The target is an Impact N-terminal domain-containing protein from the FCB group of bacteria.

Target sequence: MKFKTIKKEVHTKFTEKGSKFMGHAYPVTSADEAEMILKEIRKTYYDATHNCYAWRVGTEKDKLFRYSDDGEPSGTAGKPIFDMLDKYEVTNLLVVVTRYFGGTKLGTGGLVRAYSQSADITLSEAQIITQEVGTMVQITCTYEEHPLIMRILNTYPVIRLNQEFTESVRISVEIDETYLSGLERDIKNVTAGRGYENMRV

Starting binder sequence: QEPPVDPGFVVTIDDVLQPDGTWLVTVILSRRDPETGETEPVGLARFETEEPNAPLEDILRRAIAEARRLAAEQ

The two are predicted to dock like this:
Amino acid sequence: MKFKTIKKEVHTKFTEKGSKFMGHAYPVTSADEAEMILKEIRKTYYDATHNCYAWRVGTEKDKLFRYSDDGEPSGTAGKPIFDMLDKYEVTNLLVVVTRYFGGTKLGTGGLVRAYSQSADITLSEAQIITQEVGTMVQITCTYEEHPLIMRILNTYPVIRLNQEFTESVRISVEIDETYLSGLERDIKNVTAGRGYENMRV
Amino acid sequence: QEPPVDPGFVVTIDDVLQPDGTWLVTVILSRRDPETGETEPVGLARFETEEPNAPLEDILRRAIAEARRLAAEQ
């Protein structure tokens, strides 16, 4: 299974009836990352009339998304931006369209078209890449076990590695399913038999 | 043994393999509410590398130091 995303951030702008629309696209892998970037955008463009956005992370039944009109009339900005993610068939990204009002009012139809066009231009300039989807397994370990587990993981063709550090370490590994039995055996050898059997995705 | 990350914080490191063979590394520092368990991201770093898990100790140490700095501000 595969999905499309963007490799790196992209920035564009265009003007419609005196208003400036600045498009920003960012690759993100979590809702928290998207929200952190939104916070920075709001600080950078604090003087903008609107910072409208849409983001989506994940695939199929596990996807999360949000979009916002940020003070534009309901349905005129966030949804049009979000619909462009469907047009390009992309996930794991945030798109922001920052507007500076100047000149003639666009009306609701004009706004829908302008926000759609800003997102469309931005995604058309993006470097779209295809990424693999593997099987997710989770390992919970101590800080003492962690280096041994990482040494094992370094011998496998891991696609994604997510590590959460608290009182202990939670490691989520994405890998082709054909490697799972070998990986489980190797992990059991260093986790006193626990392996990754308590893994749920 | 003393846990390296303050209980009020969580450090997340996310490594994603890209088609060109490079890794996109995202580090998030989050504050964790001790009563609800809810997290709020308070720091973000992103970079690309050809060698994932290269100096994890340095990355984690910087995130822990930032967590301690933020805790002292309260």

All structures and binding effects described here are computed, and none has been measured.

## Mutant 1: P55D

P55D leaves predicted binding essentially unchanged. Binder position 55 lies in a loop, where neither proline nor aspartate makes a lasting contact with the target. The starting design remains the template, the best design so far, on which each mutant is built.

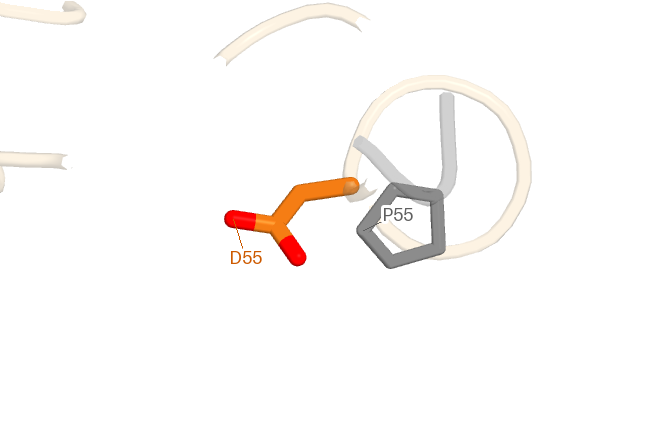
P55D, with no target residue near enough to draw; close-ups show the old side chain in gray, the new in orange and target residues in blue. Each close-up shows one of several predicted models, with close polar atoms joined by dashes; the discussion ignores those that don't recur across predictions.

## Mutant 2: P3L

With P3L, no real change in binding is expected. Pro3, in the binder's N-terminal loop, has no stable partner, and leucine only grazes the target's Tyr143, probably burying too little surface to matter. The template keeps its proline.

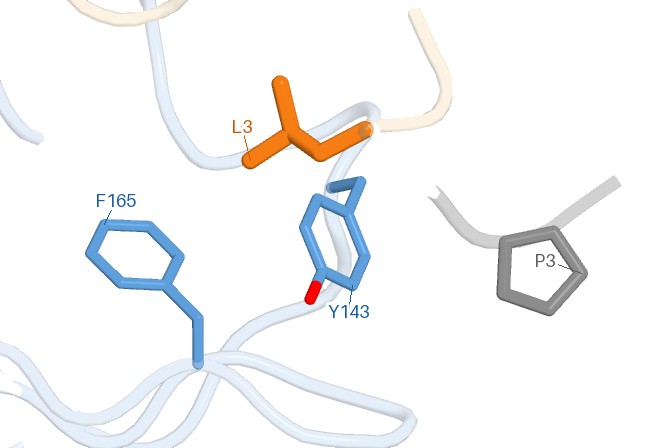
P3L near target Tyr143 and Phe165, with the old binder superposed on the new pose.

## Mutant 3: R46M

R46M is expected to hurt. From the binder's third strand, Arg46 forms a salt bridge with the target's Glu33 and a hydrogen bond to the backbone of its Pro27. Methionine is long too, but uncharged and unable to donate a hydrogen bond, and it merely brushes both residues. The missing polar interactions likely explain the loss, and Arg46 stays.

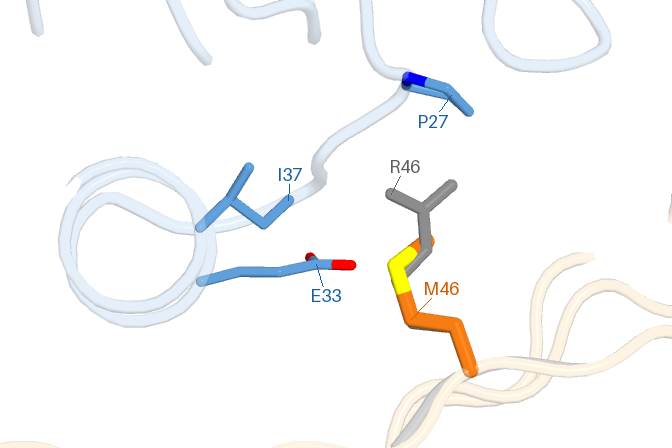
R46M with target Pro27, Glu33 and Ile37.

## Mutant 4: V5R

The V5R mutant is a poorer predicted binder and is dropped. Val5, in the N-terminal loop, rests against the target's Phe165 and Thr166, whereas arginine leaves both and just skims its Tyr143. The binder's Gln1 and Pro4 also lose their contacts, suggesting that the long, charged side chain unsettles the whole segment.

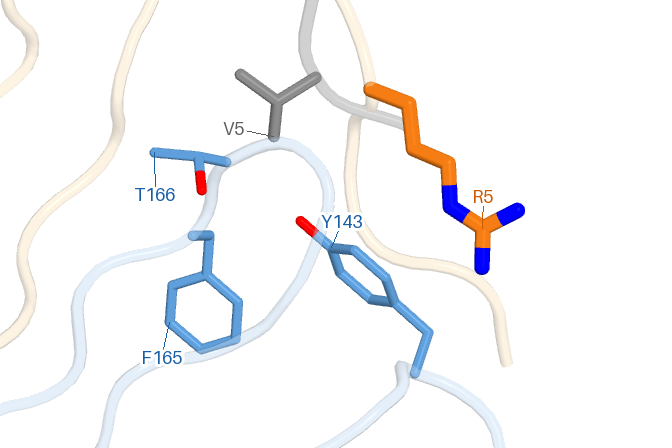
V5R with target Tyr143, Phe165 and Thr166.

## Mutant 5: I28F

I28F is expected to hurt binding. Ile28, on the binder's second strand, lies against Asp32 and Glu33 of a target helix; phenylalanine shifts to Glu33 and Met36. Some contacts appear elsewhere, but the binder's Thr26, Pro41 and Leu44 lose contacts with that helix, and its Asp14 ends up near the like-charged Glu33. The ring seems too bulky here, and isoleucine is retained.

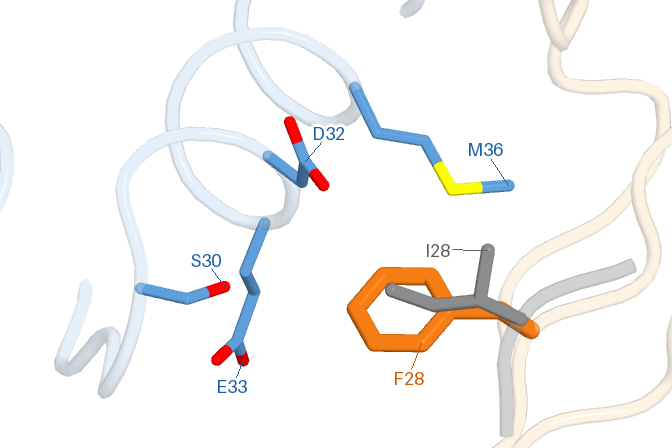
I28F with target Ser30, Asp32, Glu33 and Met36.

## Mutant 6: L44E

L44E also gives a poorer predicted binder. Leu44, on the third strand, makes a hydrophobic contact with the target's Met36. Glutamate still reaches the methionine but brings a negative charge close to the target's Glu33, so repulsion is a plausible cause. The template is unchanged.

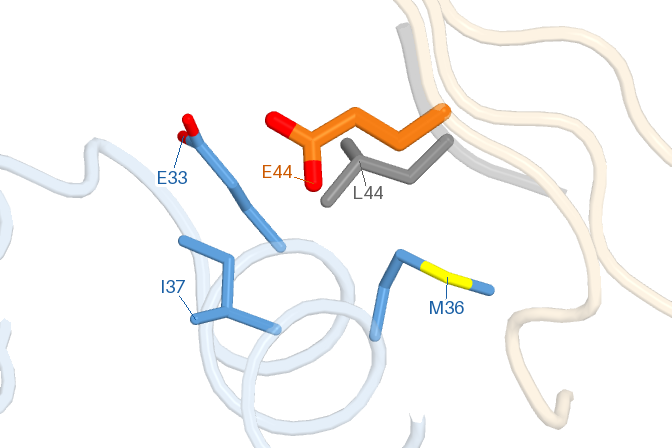
L44E with target Glu33, Met36 and Ile37.

## Mutant 7: N53G/P55D

The double mutant N53G/P55D is a better predicted binder and becomes the template. In this binder loop, Asn53 touches the target's Met150 and hydrogen-bonds to its Asn154. Glycine gives up both contacts, and Asp55 takes over the bond to Asn154. Elsewhere, the binder's Pro3, Pro4 and Asp15 gain contacts with target Tyr143, Phe165 and Leu161, respectively, while its Val5 and Leu60 leave Phe165.

P55D alone was neutral, so the flexible glycine may let the loop bring aspartate into position. Without a single N53G mutant, we cannot tell whether both mutations are needed.

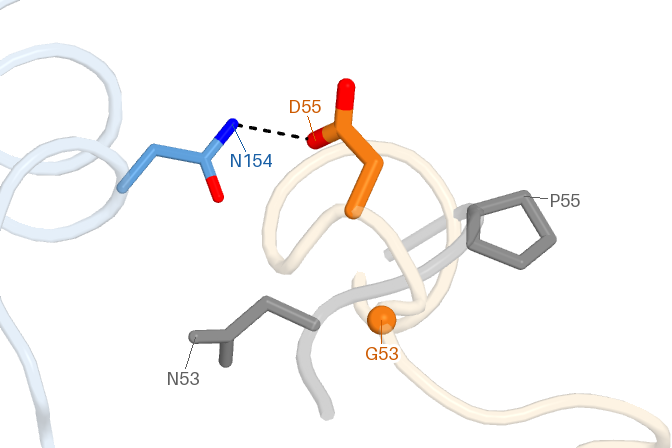
N53G/P55D with target Asn154, the old binder superposed on the new pose.

## Mutant 8: E57L

E57L is expected to hurt and is not carried forward. Glu57, on the binder's helix, lies against the target's Met150 and Arg151, where a negative charge should be welcome. Leucine holds neither contact, and the gains just seen at binder Pro3, Pro4 and Asp15 disappear. Glutamate may help set the pose of the binder as a whole.

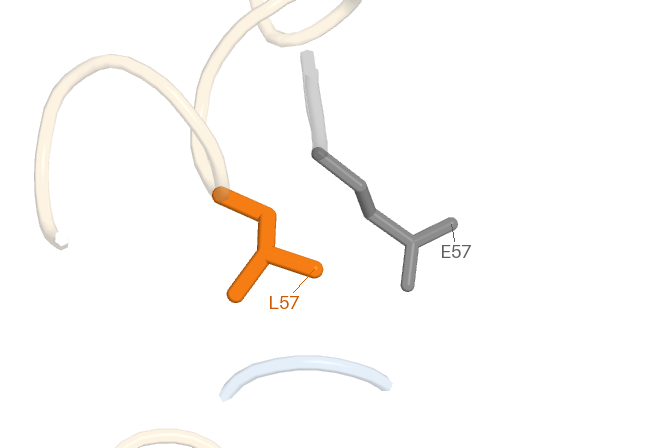
E57L, with the old binder superposed on the new pose and no target residue near enough to draw.

## Mutant 9: I13N

A poorer predicted binder results from I13N. Ile13 belongs to the binder's first strand, which pairs with a target strand: its backbone bonds to target Gln163 and its side chain covers target Phe165. Asparagine keeps the pairing and adds hydrogen bonds to the target's Asn162 and Gln163, but abandons the aromatic ring. These bonds apparently cannot replace the hydrophobic contact, and Ile13 stays.

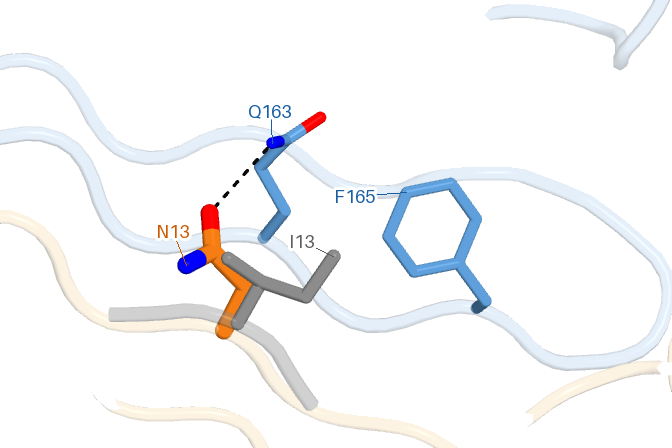
I13N with target Gln163 and Phe165.

## Mutant 10: E2F/I13A

E2F/I13A is expected to hurt severely and is discarded. In the N-terminal loop, Glu2 hardly reaches the target's Tyr143, while Phe2 nestles against target Tyr143, His146 and Phe165. On the first strand, Ala13 preserves the backbone pairing with target Gln163 but loses Phe165. That loss echoes I13N and makes alanine the likelier culprit, although the two mutations are not separated here.

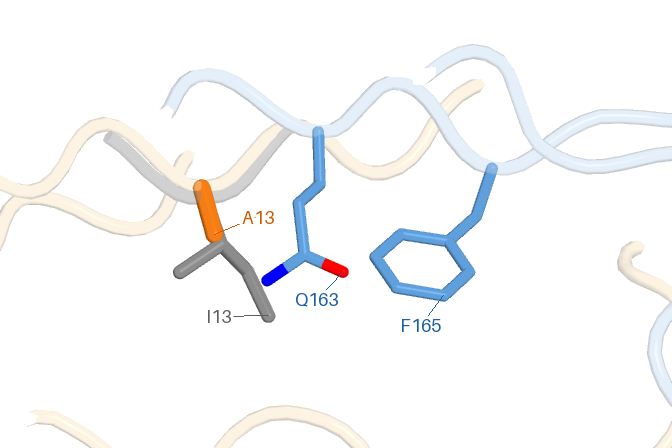
I13A with target Gln163 and Phe165.

## Mutant 11: L24R

L24R is expected to help, and it joins N53G/P55D in the template. Leu24, on the second strand, has no persistent contact with the target. Arginine reaches across, lies against target Pro27 and hydrogen-bonds to the backbone of target Ile6 and Lys7. Its length and its guanidinium donors suit backbone carbonyls, which probably accounts for the gain. Nearby, the binder's Gln18 switches its hydrogen bond from target Lys7 to Gln131.

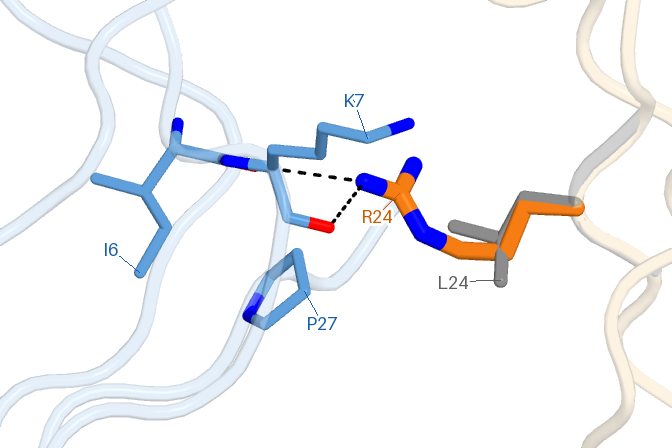
L24R with target Ile6, Lys7 and Pro27.

## Mutant 12: D14T

Predicted binding is about the same with D14T. Asp14, on the first strand, hydrogen-bonds to the target's Thr29 and Asn162 and forms a salt bridge with its Arg160. Threonine keeps the bond to Asn162 and still touches Thr29, so the salt bridge appears dispensable. The template keeps aspartate.

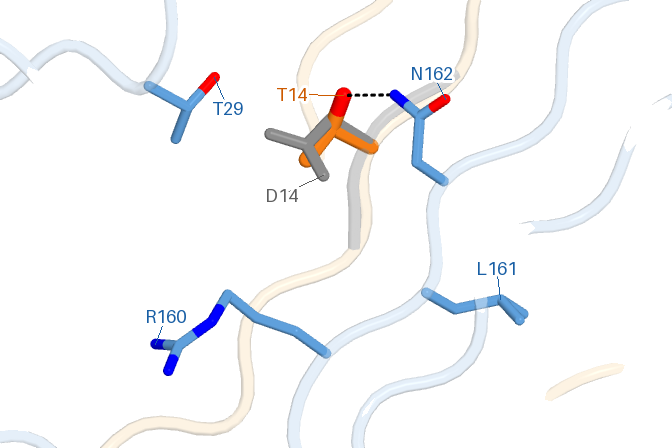
D14T with target Thr29, Arg160, Leu161 and Asn162.

## Mutant 13: V10I/L60Y

V10I/L60Y is expected neither to help nor to hurt, and is not adopted. On the first strand, isoleucine meets target Glu164 and Thr166 just as valine does. On the binder's helix, tyrosine keeps leucine's contacts with target His146 and Met150 and extends to Phe165. The larger side chains fit, but together bring no evident advantage.

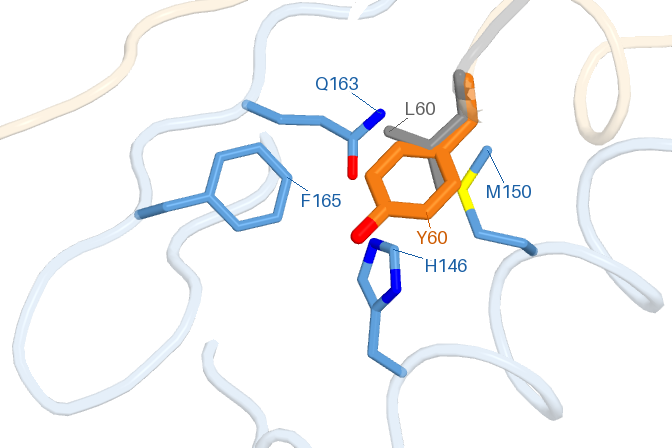
L60Y with target His146, Met150, Gln163 and Phe165.

## Mutant 14: V16D

V16D makes no appreciable difference to predicted binding. Val16, on the first strand, leans against the target's Arg160; aspartate forms a salt bridge with it, touches target Thr29 and hydrogen-bonds to target Gln131. However, the binder's Asp14 loses its bonds to Arg160 and Thr29, and its Gln18 loses Gln131. The interactions seem to be traded between neighbors, and Val16 remains.

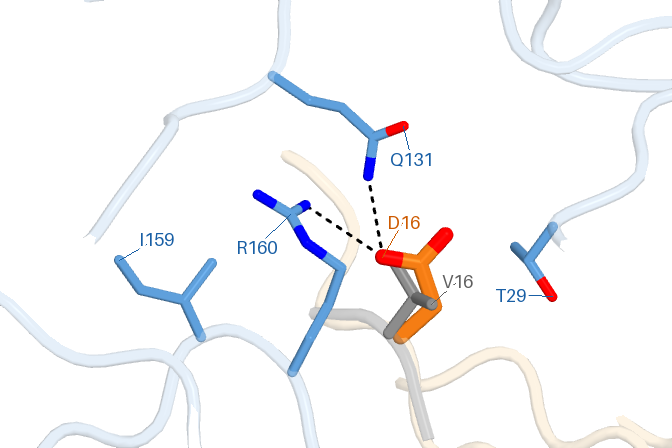
V16D with target Thr29, Gln131, Ile159 and Arg160.

## Mutant 15: Q18W

The Q18W mutant is neither a better nor a poorer predicted binder. Gln18, late in the first strand, hydrogen-bonds to the target's Gln131, while tryptophan spreads over target Lys7, Ile129 and Gln131. The added surface may simply offset the loss of that bond and of the one between binder Asp14 and target Asn162. The template stands.

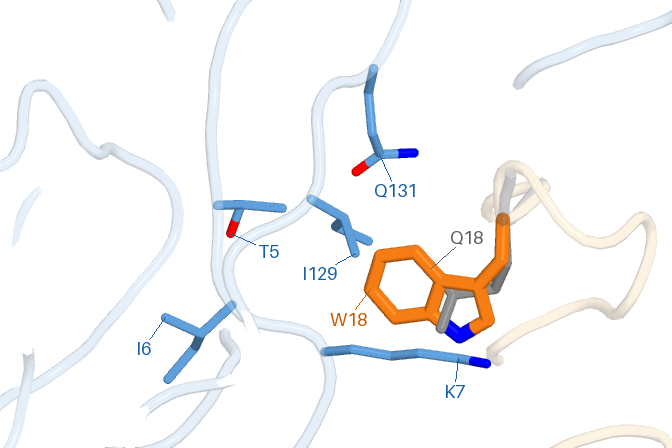
Q18W with target Thr5, Ile6, Lys7, Ile129 and Gln131.

## Mutant 16: D15E

No net effect on binding is expected from D15E, so it is left out. Both side chains touch the target's Leu161, and the first strand's backbone pairing with that residue survives. The longer glutamate adds a hydrogen bond to target Gln163, perhaps offset by the binder's Glu57 slipping off target Met150.

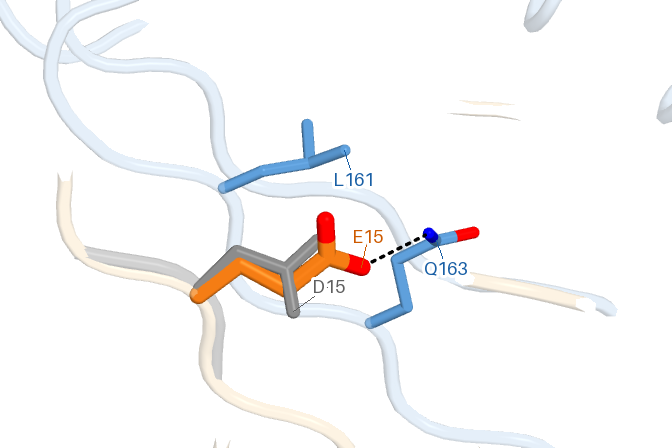
D15E with target Leu161 and Gln163.

## What the predictions favor

The best design is mutant 11, carrying L24R/N53G/P55D. It is a far better predicted binder than the starting design, and its interface is modelled with confidence.

Final binder sequence: QEPPVDPGFVVTIDDVLQPDGTWRVTVILSRRDPETGETEPVGLARFETEEPGADLEDILRRAIAEARRLAAEQ

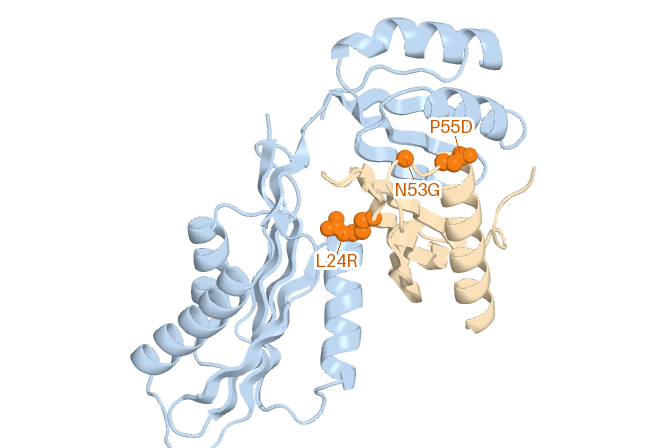
The final complex, with the target in pale blue, the binder in pale orange and the side chains that differ from the start as orange spheres.

The predictions favor a binder that extends the target's sheet, with binder Val11, Ile13, Asp15 and Leu17 pairing through their backbones with target Phe165, Gln163, Leu161 and Ile159. Position 13 appears to need a hydrophobic side chain large enough to cover Phe165. Substitutions tried at binder positions 10, 14, 15, 16, 18 and 60 are tolerated without predicted gain, so added contacts alone are not enough.

On one flank, the models favor binder Arg24 reaching the target backbone at Ile6 and Lys7, and medium-sized aliphatic residues at binder positions 28 and 44 against the target helix bearing Glu33 and Met36. Arginine is preferred to methionine at binder position 46, though its contacts do not persist in the final model. On the other flank, they favor binder Gly53 together with Asp55, which bonds to target Asn154, and binder Glu57 beside target Met150.

The changes to avoid are a polar or probably a very small residue at binder position 13, a bulky ring at 28, an acid at 44 beside the target's Glu33, arginine at 5 and leucine at 57.